Interviewer: The target is a bacterial Fis family transcriptional regulator: MEQNISVNYPESLASSLKMNSSEFSNEMKNISLVKLYEIGRISSTLASKVLKITRLDFLDLLQKYKVSYFANGLESELENDFANA

The starting antibody Fv, numbered sequentially along each chain, is: VH: DVQLQESGPSLVKPSQTLSLTCSVTGDSVSSGFWSWIRKFPGNRLEYMGYVDEDGNTLYNPSLKSRISITRDTSKNQYYLDLNSVTTEDTATYYCANMLKYYWGQGTLVTVSA VL: DIVLTQSPATLSVTPGNSVSLSCRASQSLIFGPHWYQQKSHESPRLLIKFADIRVSGIPSRFSGSGSGTDFTLSINSVETEDFGMYFCQQRFSDGWTFGGGTKLEIK

The two are predicted to dock like this:
């Protein structure tokens, strides 16, 4: 059974962004996974599995956050990062 | 300038396999995600599936055992095979890249006896 | 599967007027829908991603809004080139589905 990690934010931050708690939590999860992908710390395969979406959909989602898709074989090299960390 | 062009038969008999080719110019099928989408009479659109740069596929579960999407990188083409067709598979078939949002012009395939 | 219900099925408008097209999802969408335009004898064209992000090159008279289950495509000051079919698509929740479309036609 996989263990989960929680991160706490003040509810007032979510309110200032006009988000309820669920919307805020989902957005933080999306932003963090997209950024970790962008800086090369995780693969699109791992990120998509965590978000429970297809790899194609994760790559499409990057455009929402103005992150570039890696178009060559570099991404498959990064897929081993999880096993090495 | 990217172009996708569908080709294949316009008429297929029930129980046969529908086979279509997408010819790609201006981009390489060896990278990215290459999809098939169909539009039924009455304007209903259905996503069928894709093949990616590693040769992995993802298919609409409603088509699961009937569909195969493959590619030939040396010809810069990818293909749709849909087995055991019925008249309900009559549709306009589009090849498309659903990451970069390029679409072919579509080809009508009629399934009738 | 998630069902997307678009309404109205047909919308008649005089050029220069503004319209709103509805897309309602059978359950809440994690990410808002994409919107496509399809003119006669053309392939679909992406207008809006994720409910409200206009694609580069799409005129500013097109905008999207909504959250949860209710989404809207708005066209301010409709032009003659805007007539055709409009489809919403969700692809990030429980598979990929399209709405049934709204036909925008000249009044």
């Amino acid at each position: 059974m996989e263990q989960n990690i929680s991160v706490n934010y003040p509810e007032s931050l979510a309110s200032s962004l006009k988000m309820n708690s669920s919307e805020f939590s989902n957005e933080m999860k999306n932003i963090s996974l997209v950024k970790l992908y962008e800086i090369g710390r995780i693969s699109s395969t791992l990120a998509s599995k965590v978000l429970k979406i297809t790899r194609l959909d994760f790559l499409d989602l990057l455009q929402k956050y103005k992150v570039s898709y890696f178009a060559n074989g570099l991404e498959s090299e990064l897929e081993n990062d999880f096993a090495n960390a | 300038d990217v172009q996708l062009q569908e080709s294949g038969p316009s008429l297929v008999k029930p129980s046969q396999t529908l086979s279509l080719t997408c010819s790609v110019t201006g981009d390489s099928v060896s990278s990215g995600f290459w999809s098939w989408i169909r539009k039924f009479p009455g304007n209903r659109l259905e996503y069928m599936g894709y093949v990616d740069e590693d040769g992995n596929t993802l298919y609409n579960p409603s088509l699961k055992s009937r569909i195969s999407i493959t590619r030939d990188t040396s010809k810069n083409q990818y293909y749709l095979d849909l087995n055991s067709v019925t008249t309900e598979d009559t549709a306009t078939y589009y090849c498309a890249n659903m990451l970069k949002y390029y679409w072919g012009q579509g080809t009508l395939v009629t399934v009738s006896a | 599967d998630i069902v997307l219900t678009q309404s109205p099925a047909t919308l008649s408008v005089t050029p220069g007027n503004s319209v709103s097209l509805s897309c309602r999802a059978s359950q809440s969408l994690i990410f808002g829908p994409h919107w496509y335009q399809q003119k006669s004898h053309e392939s679909p064209r992406l207008l809006i991603k994720f409910a409200d992000i206009r694609v580069s090159g799409i005129p500013s008279r097109f905008s999207g809004s909504g959250s949860g289950t209710d989404f809207t495509l708005s066209i301010n000051s409709v032009e003659t080139e805007d007539f055709g079919m409009y489809f919403c698509q969700q692809r990030f929740s429980d598979g990929w589905t399209f709405g049934g479309g709204t036909k925008l036609e000249i009044k």

Designer: All structures and binding changes here are computed predictions, not observations.

Interviewer: The first trial changes heavy D to R at position 54, and light F to D at 31, D to S at 94 and W to R at 96. What happens?

Designer: It ranks better and becomes the template. In CDR-L3, light R96 keeps the tryptophan's packing on target L56 and forms salt bridges with D57 and D60, which light R91 gives up. Light D31 trades packing on target N30 and L61 for a hydrogen bond to N30 and a salt bridge with K64. Heavy R54 newly reaches target T45 and R55, despite the latter's like charge, while light 94 still makes no steady contact. Charge pairing may help, but no substitution is isolated.

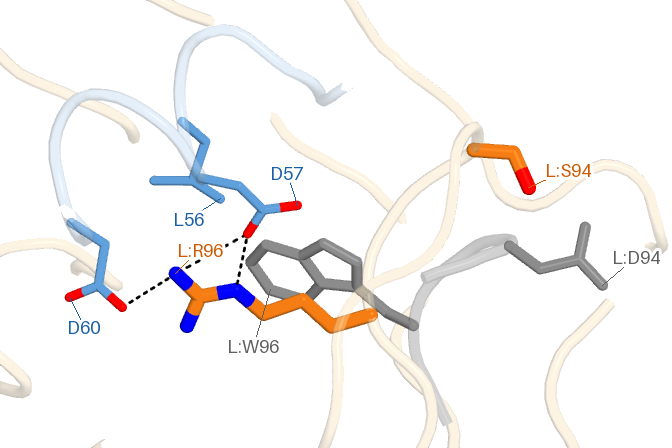
Light W to R at 96 and D to S at 94, with old side chains gray, new ones orange and target L56, D57 and D60 blue. Here and below, any dashes link polar atoms that lie close in one sampled model; some don't hold up in repeat predictions, and the text doesn't count them.

Interviewer: What about heavy R to P at position 54 with L to I at 99?

Designer: The pair ranks worse. In CDR-H2, proline loses the hydrogen bond to target T45 and only grazes R55. In CDR-H3, isoleucine still packs on target L56 and L59 but no longer on D60 and Y69. Either loss could matter.

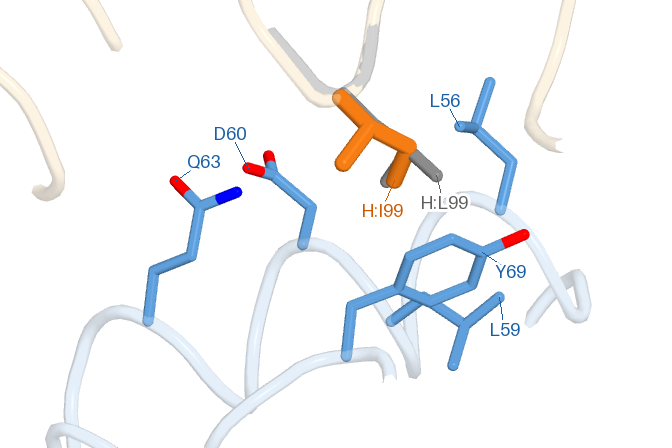
Heavy L to I at 99, with target L56, L59, D60 and Y69.

Interviewer: And heavy E to D at position 53?

Designer: Its rank is essentially unchanged, so the template stays. The shorter acid keeps the salt bridge with target R55 and the hydrogen bond to Y69, suggesting that either length serves.

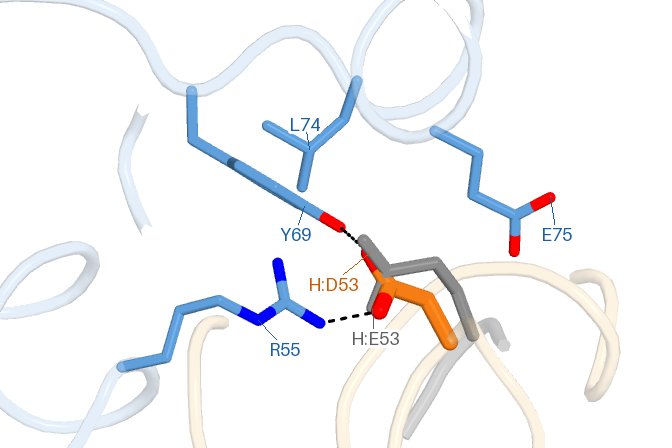
Heavy E to D at 53, with target R55 and Y69.

Interviewer: Next come heavy F to P at position 33 and R to Y at 54, with light D to E at 31 and R to G at 91.

Designer: That ranks far worse, with no reliable pose. In the template, heavy F33 in CDR-H1 lies against target R55, L56 and L59, and light R91 against I53 and D57. Proline and glycine would supply less packing surface, though the cause is unresolved.

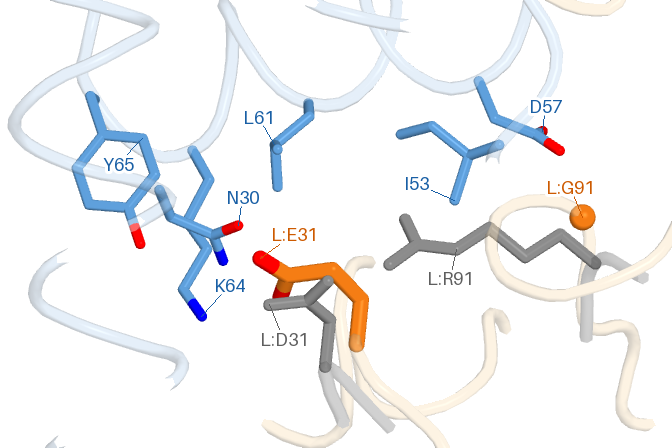
Light D to E at 31 and R to G at 91, overlaid on the template's pose, with target N30, I53, D57 and K64.

Interviewer: Suppose heavy F goes to Y at position 33, with E to D at 53?

Designer: It is expected to be a weaker binder. The tyrosine hydrogen-bonds to target R55 instead of packing on it, heavy D52 loses its salt bridge to R55, and heavy D53 misses target Y69. Since the aspartate alone was neutral, the added hydroxyl probably disturbs this cluster.

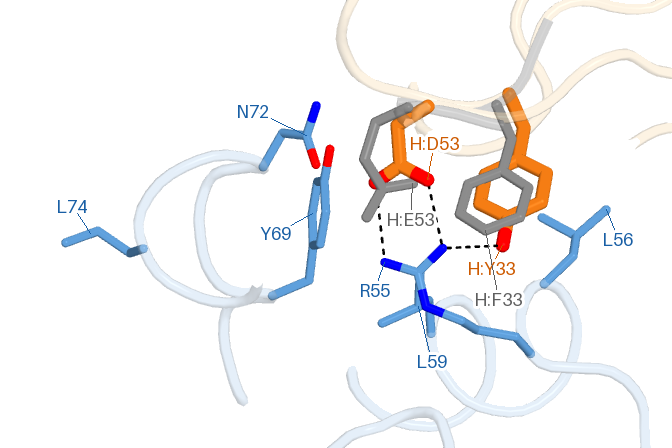
Heavy F to Y at 33 and E to D at 53, with target R55, L56, L59 and Y69.

Interviewer: How about heavy S to Y at position 31, F to L at 33 and Y to R at 50, plus light H to F at 34?

Designer: The variant ranks far worse and cannot be placed with confidence. It replaces heavy F33 and Y50, the rings against target L56, and phenylalanine cannot reproduce the hydrogen bond from light H34 to target D60. Heavy S31 had no steady contact to lose.

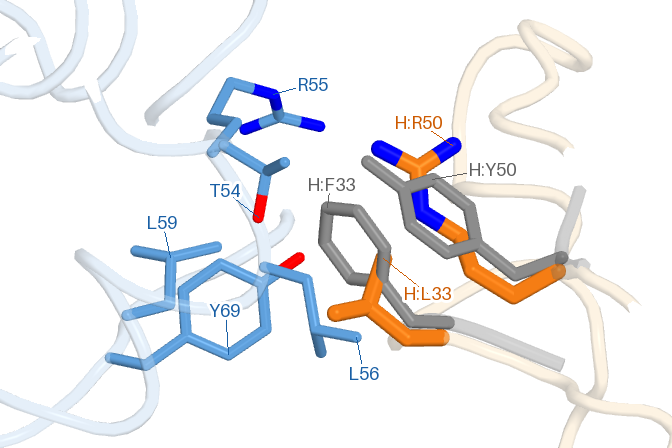
Heavy F to L at 33 and Y to R at 50, overlaid on the template's pose, with target R55, L56 and L59.

Interviewer: What of heavy L to F at position 99 with light F to W at 50?

Designer: A far weaker binder is expected, and its pose is uncertain. Heavy L99 fits against target L56, L59, D60 and Y69, and light F50 in CDR-L2 against D60, L61 and K64. Bulkier side chains may crowd these sites.

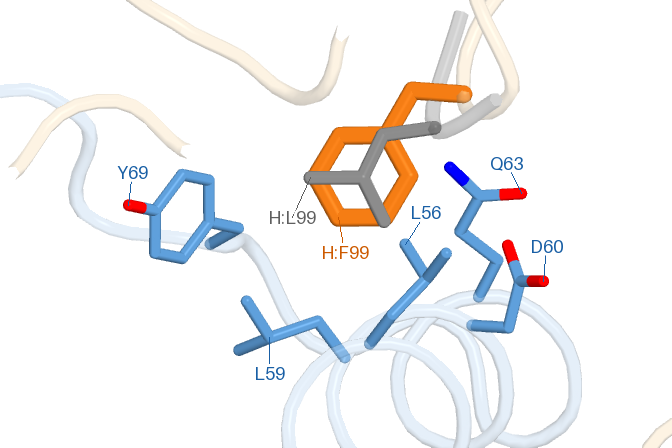
Heavy L to F at 99, with target L56, L59, D60 and Y69.

Interviewer: And light R to V at position 91 alone?

Designer: It ranks worse. Arginine packed on target I53 and D57, whereas valine just brushes D57, and light R96 loses its salt bridge with target D60. The long side chain seems useful even without a salt bridge of its own.

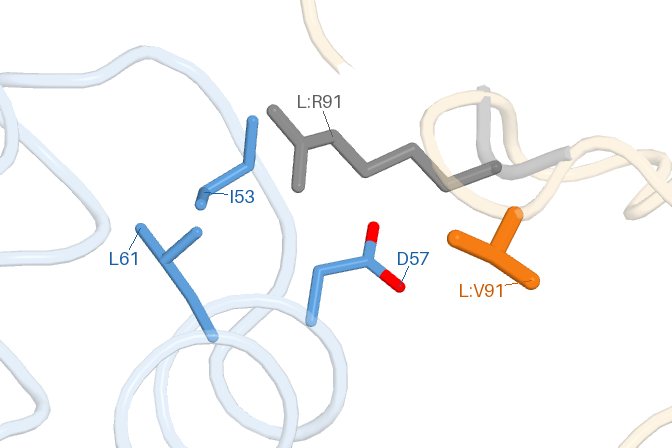
Light R to V at 91, with target I53, D57 and L61.

Interviewer: What does light F to S at position 92 do?

Designer: This one is expected to be a stronger binder and becomes the template. The CDR-L3 ring only skimmed target T54 and D57, and serine lightly touches those plus K52 and I53. A small polar residue may fit more easily, but the contacts don't really explain the gain.

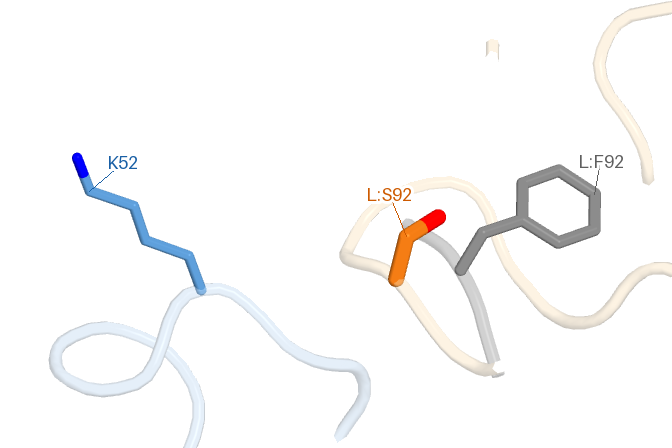
Light F to S at 92, with target K52.

Interviewer: Then heavy R to K at position 54 and L to Q at 58, with light F to L at 50 and R to F at 91?

Designer: Together they rank far worse, leaving no dependable pose. Lysine preserves the charge, but the other substitutions alter side chains that pack on the target: heavy L58 on T54, light F50 on D60, L61 and K64, and light R91 on D57. The blame can't be apportioned.

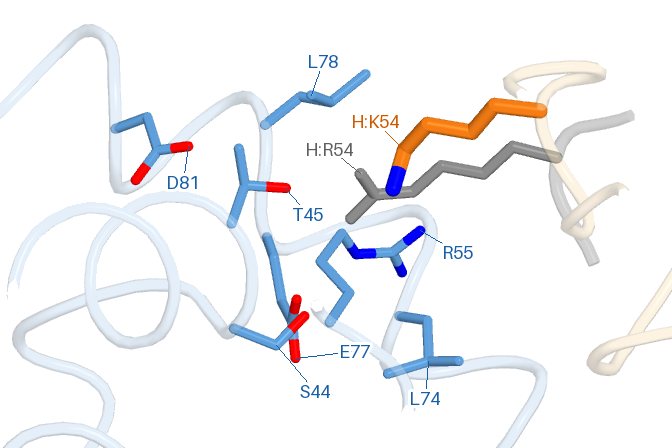
Heavy R to K at 54, with target S44, T45 and R55.

Interviewer: What if heavy E to D at position 53 comes with light P to V at 33?

Designer: The result ranks worse. The salt bridge with target R55 survives, although heavy L58 leaves target T54. Neither residue at light 33 makes steady contact. As the aspartate was neutral in an earlier template, the proline may matter indirectly, by shaping CDR-L1.

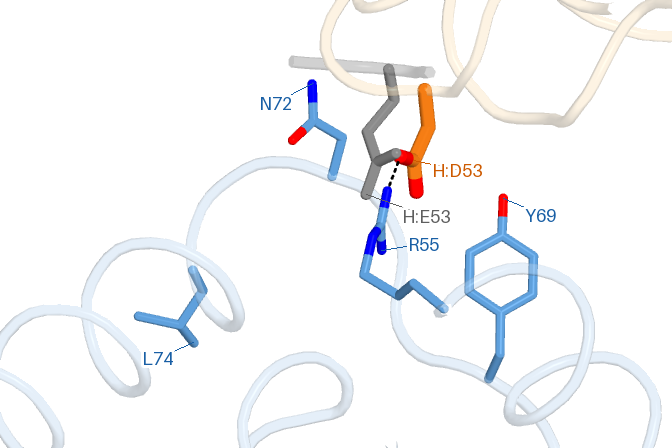
Heavy E to D at 53, with target R55 and Y69.

Interviewer: And light D to N at position 31?

Designer: Expect a weaker binder. Asparagine keeps the hydrogen bond to target N30 but loses the salt bridge with K64, and some contacts elsewhere go too. The residues are similar in size, so the negative charge appears valuable, even near target E27.

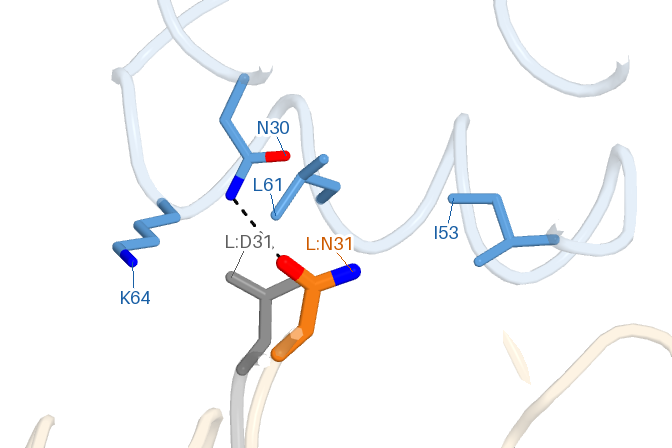
Light D to N at 31, with target N30 and K64.

Interviewer: Consider heavy E to V at position 53, with light I to Q at 53, S to T at 92 and R to Y at 96.

Designer: That combination ranks far worse, with no trustworthy placement. It removes the charges that paired heavy 53 with target R55 and light 96 with target D57 and D60, a plausible cause. It also replaces light I53, which packed on target K64.

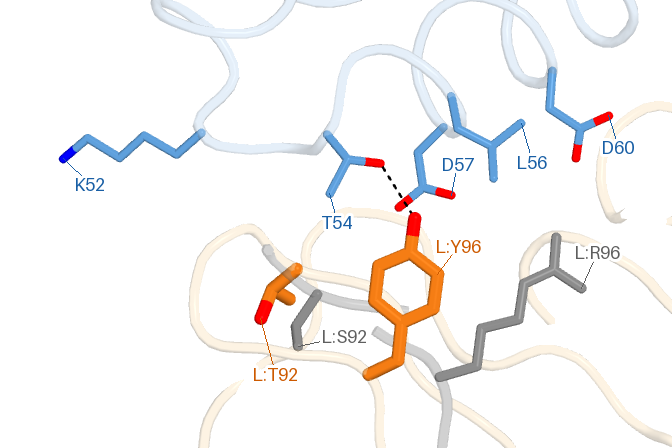
Light R to Y at 96 and S to T at 92, with target K52, T54, D57 and D60.

Interviewer: How do heavy M to L at position 98 and light I to S at 30 fare?

Designer: They rank better and form the new template. Light S30 keeps the packing on target N26 and adds a backbone hydrogen bond, perhaps because a smaller side chain lets CDR-L1 approach. Heavy L98, like the methionine, makes only glancing contact, and heavy Y50 gains packing on target T54. Either substitution could be responsible.

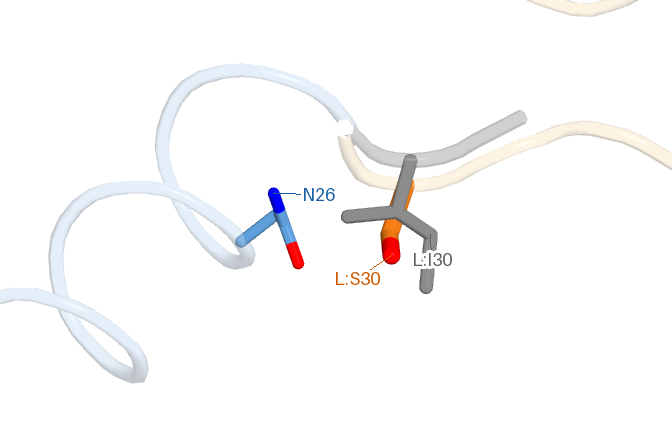
Light I to S at 30, with target N26.

Interviewer: Now heavy Y to K at position 101, with light S to Q at 30, F to M at 50 and S to L at 93?

Designer: This is expected to be a far weaker binder, and no convincing pose emerges. Heavy Y101 had packed on and hydrogen-bonded to target D60, and light F50 had covered target L61 and K64. Flexible chains may replace those rings poorly. Larger residues might also disturb the backbone hydrogen bonds from light S30 and S93 to target N26 and K52.

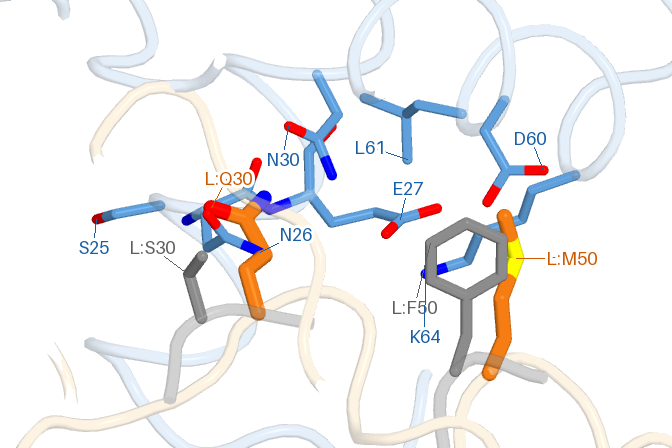
Light F to M at 50 and S to Q at 30, overlaid on the template's pose, with target N26, L61 and K64.

Interviewer: What about heavy F to G at position 33 and R to S at 54?

Designer: They rank far worse. Glycine retains only a faint touch on target L56, where the ring packed on R55, L56 and L59. Serine has no steady contact, whereas arginine in this template pairs with target E75. Both losses probably contribute.

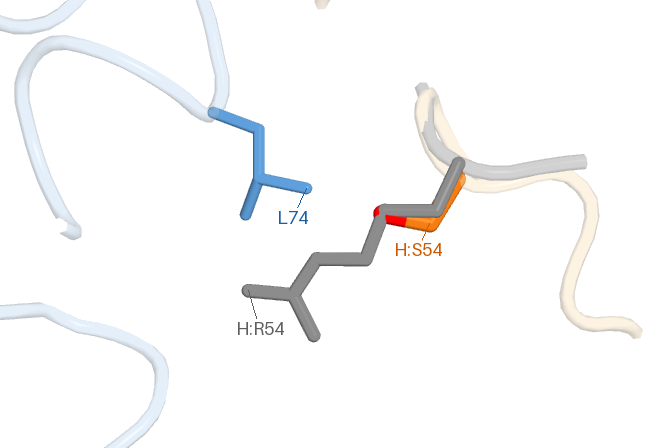
Heavy R to S at 54, with the template overlaid on the variant's pose, and target L74.

Interviewer: And light D to T at position 31, K to N at 49, F to E at 50 and R to T at 91?

Designer: The set ranks far worse, and its pose is unreliable. Light D31 and the framework residue light K49 lose the charges that paired with target K64 and D60. An acid also replaces the ring beside hydrophobic target L61, and light 91 shortens. Any of these could hurt.

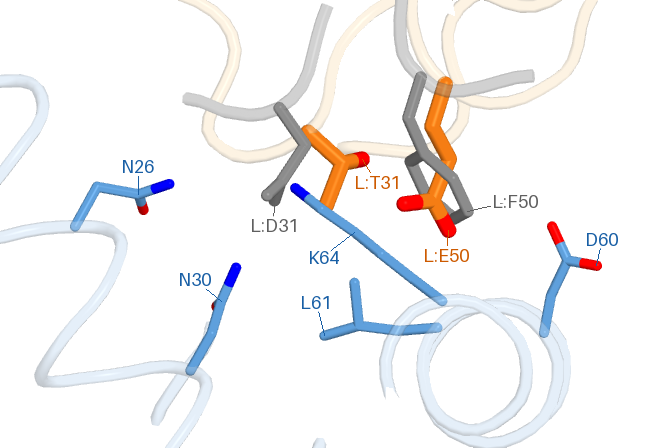
Light F to E at 50 and D to T at 31, overlaid on the template's pose, with target N30, D60, L61 and K64.

Interviewer: What about heavy E to D at position 53, R to M at 54 and Y to W at 101, with light S to M at 92?

Designer: A far weaker binder is predicted. Heavy D53 keeps its contacts, and light 92 stays marginal. But heavy M54 packs on target R55 without pairing with E75, heavy W101 loses the hydrogen bond to target D60, and light K49 loses its salt bridge there. Those lost polar contacts are plausible causes.

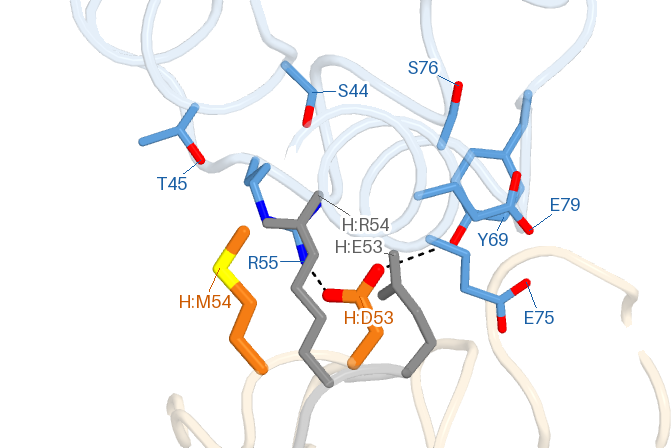
Heavy R to M at 54 and E to D at 53, with target R55, Y69 and E75.

Interviewer: Which design comes out best?

Designer: The template from trial 14, which ranks far better than the start and has a confidently predicted interface. It carries heavy R54 and L98 and light S30, D31, S92, S94 and R96: VH: DVQLQESGPSLVKPSQTLSLTCSVTGDSVSSGFWSWIRKFPGNRLEYMGYVDERGNTLYNPSLKSRISITRDTSKNQYYLDLNSVTTEDTATYYCANLLKYYWGQGTLVTVSA VL: DIVLTQSPATLSVTPGNSVSLSCRASQSLSDGPHWYQQKSHESPRLLIKFADIRVSGIPSRFSGSGSGTDFTLSINSVETEDFGMYFCQQRSSSGRTFGGGTKLEIK

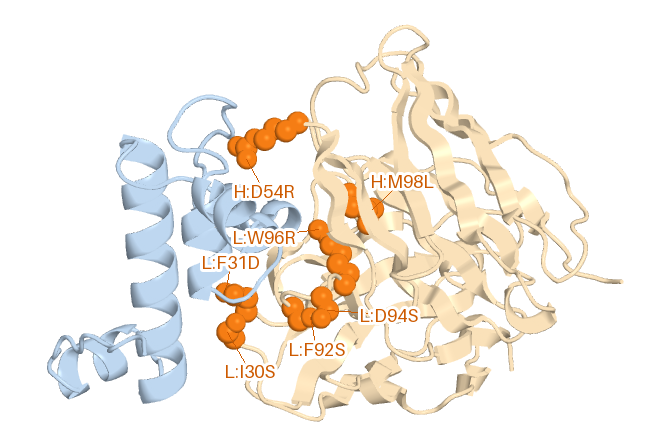
The final complex, with the target pale blue, the binder pale orange and side chains that differ from the start as orange spheres.

Interviewer: So what does this target want from a binder?

Designer: The predictions favor hydrophobic packing surrounded by matched charges. Heavy F33, Y50 and L99 cover the helical patch at target L56 and L59, while light F50 covers target L61 and K64. Target D57 and D60 suit positive charges and hydrogen-bond donors, supplied by light R96, K49 and H34 and heavy Y101, with light R91 packing alongside. Acids at heavy 52 and 53 meet target R55, light D31 meets target K64, and heavy R54 reaches target E75. Small serines suit light 30 and 92.

They disfavor neutralizing light D31 or shortening light R91. On less direct evidence from combined substitutions, they also disfavor replacing heavy F33, L99 or Y101, or light P33 or F50, and stripping the charges that face the target.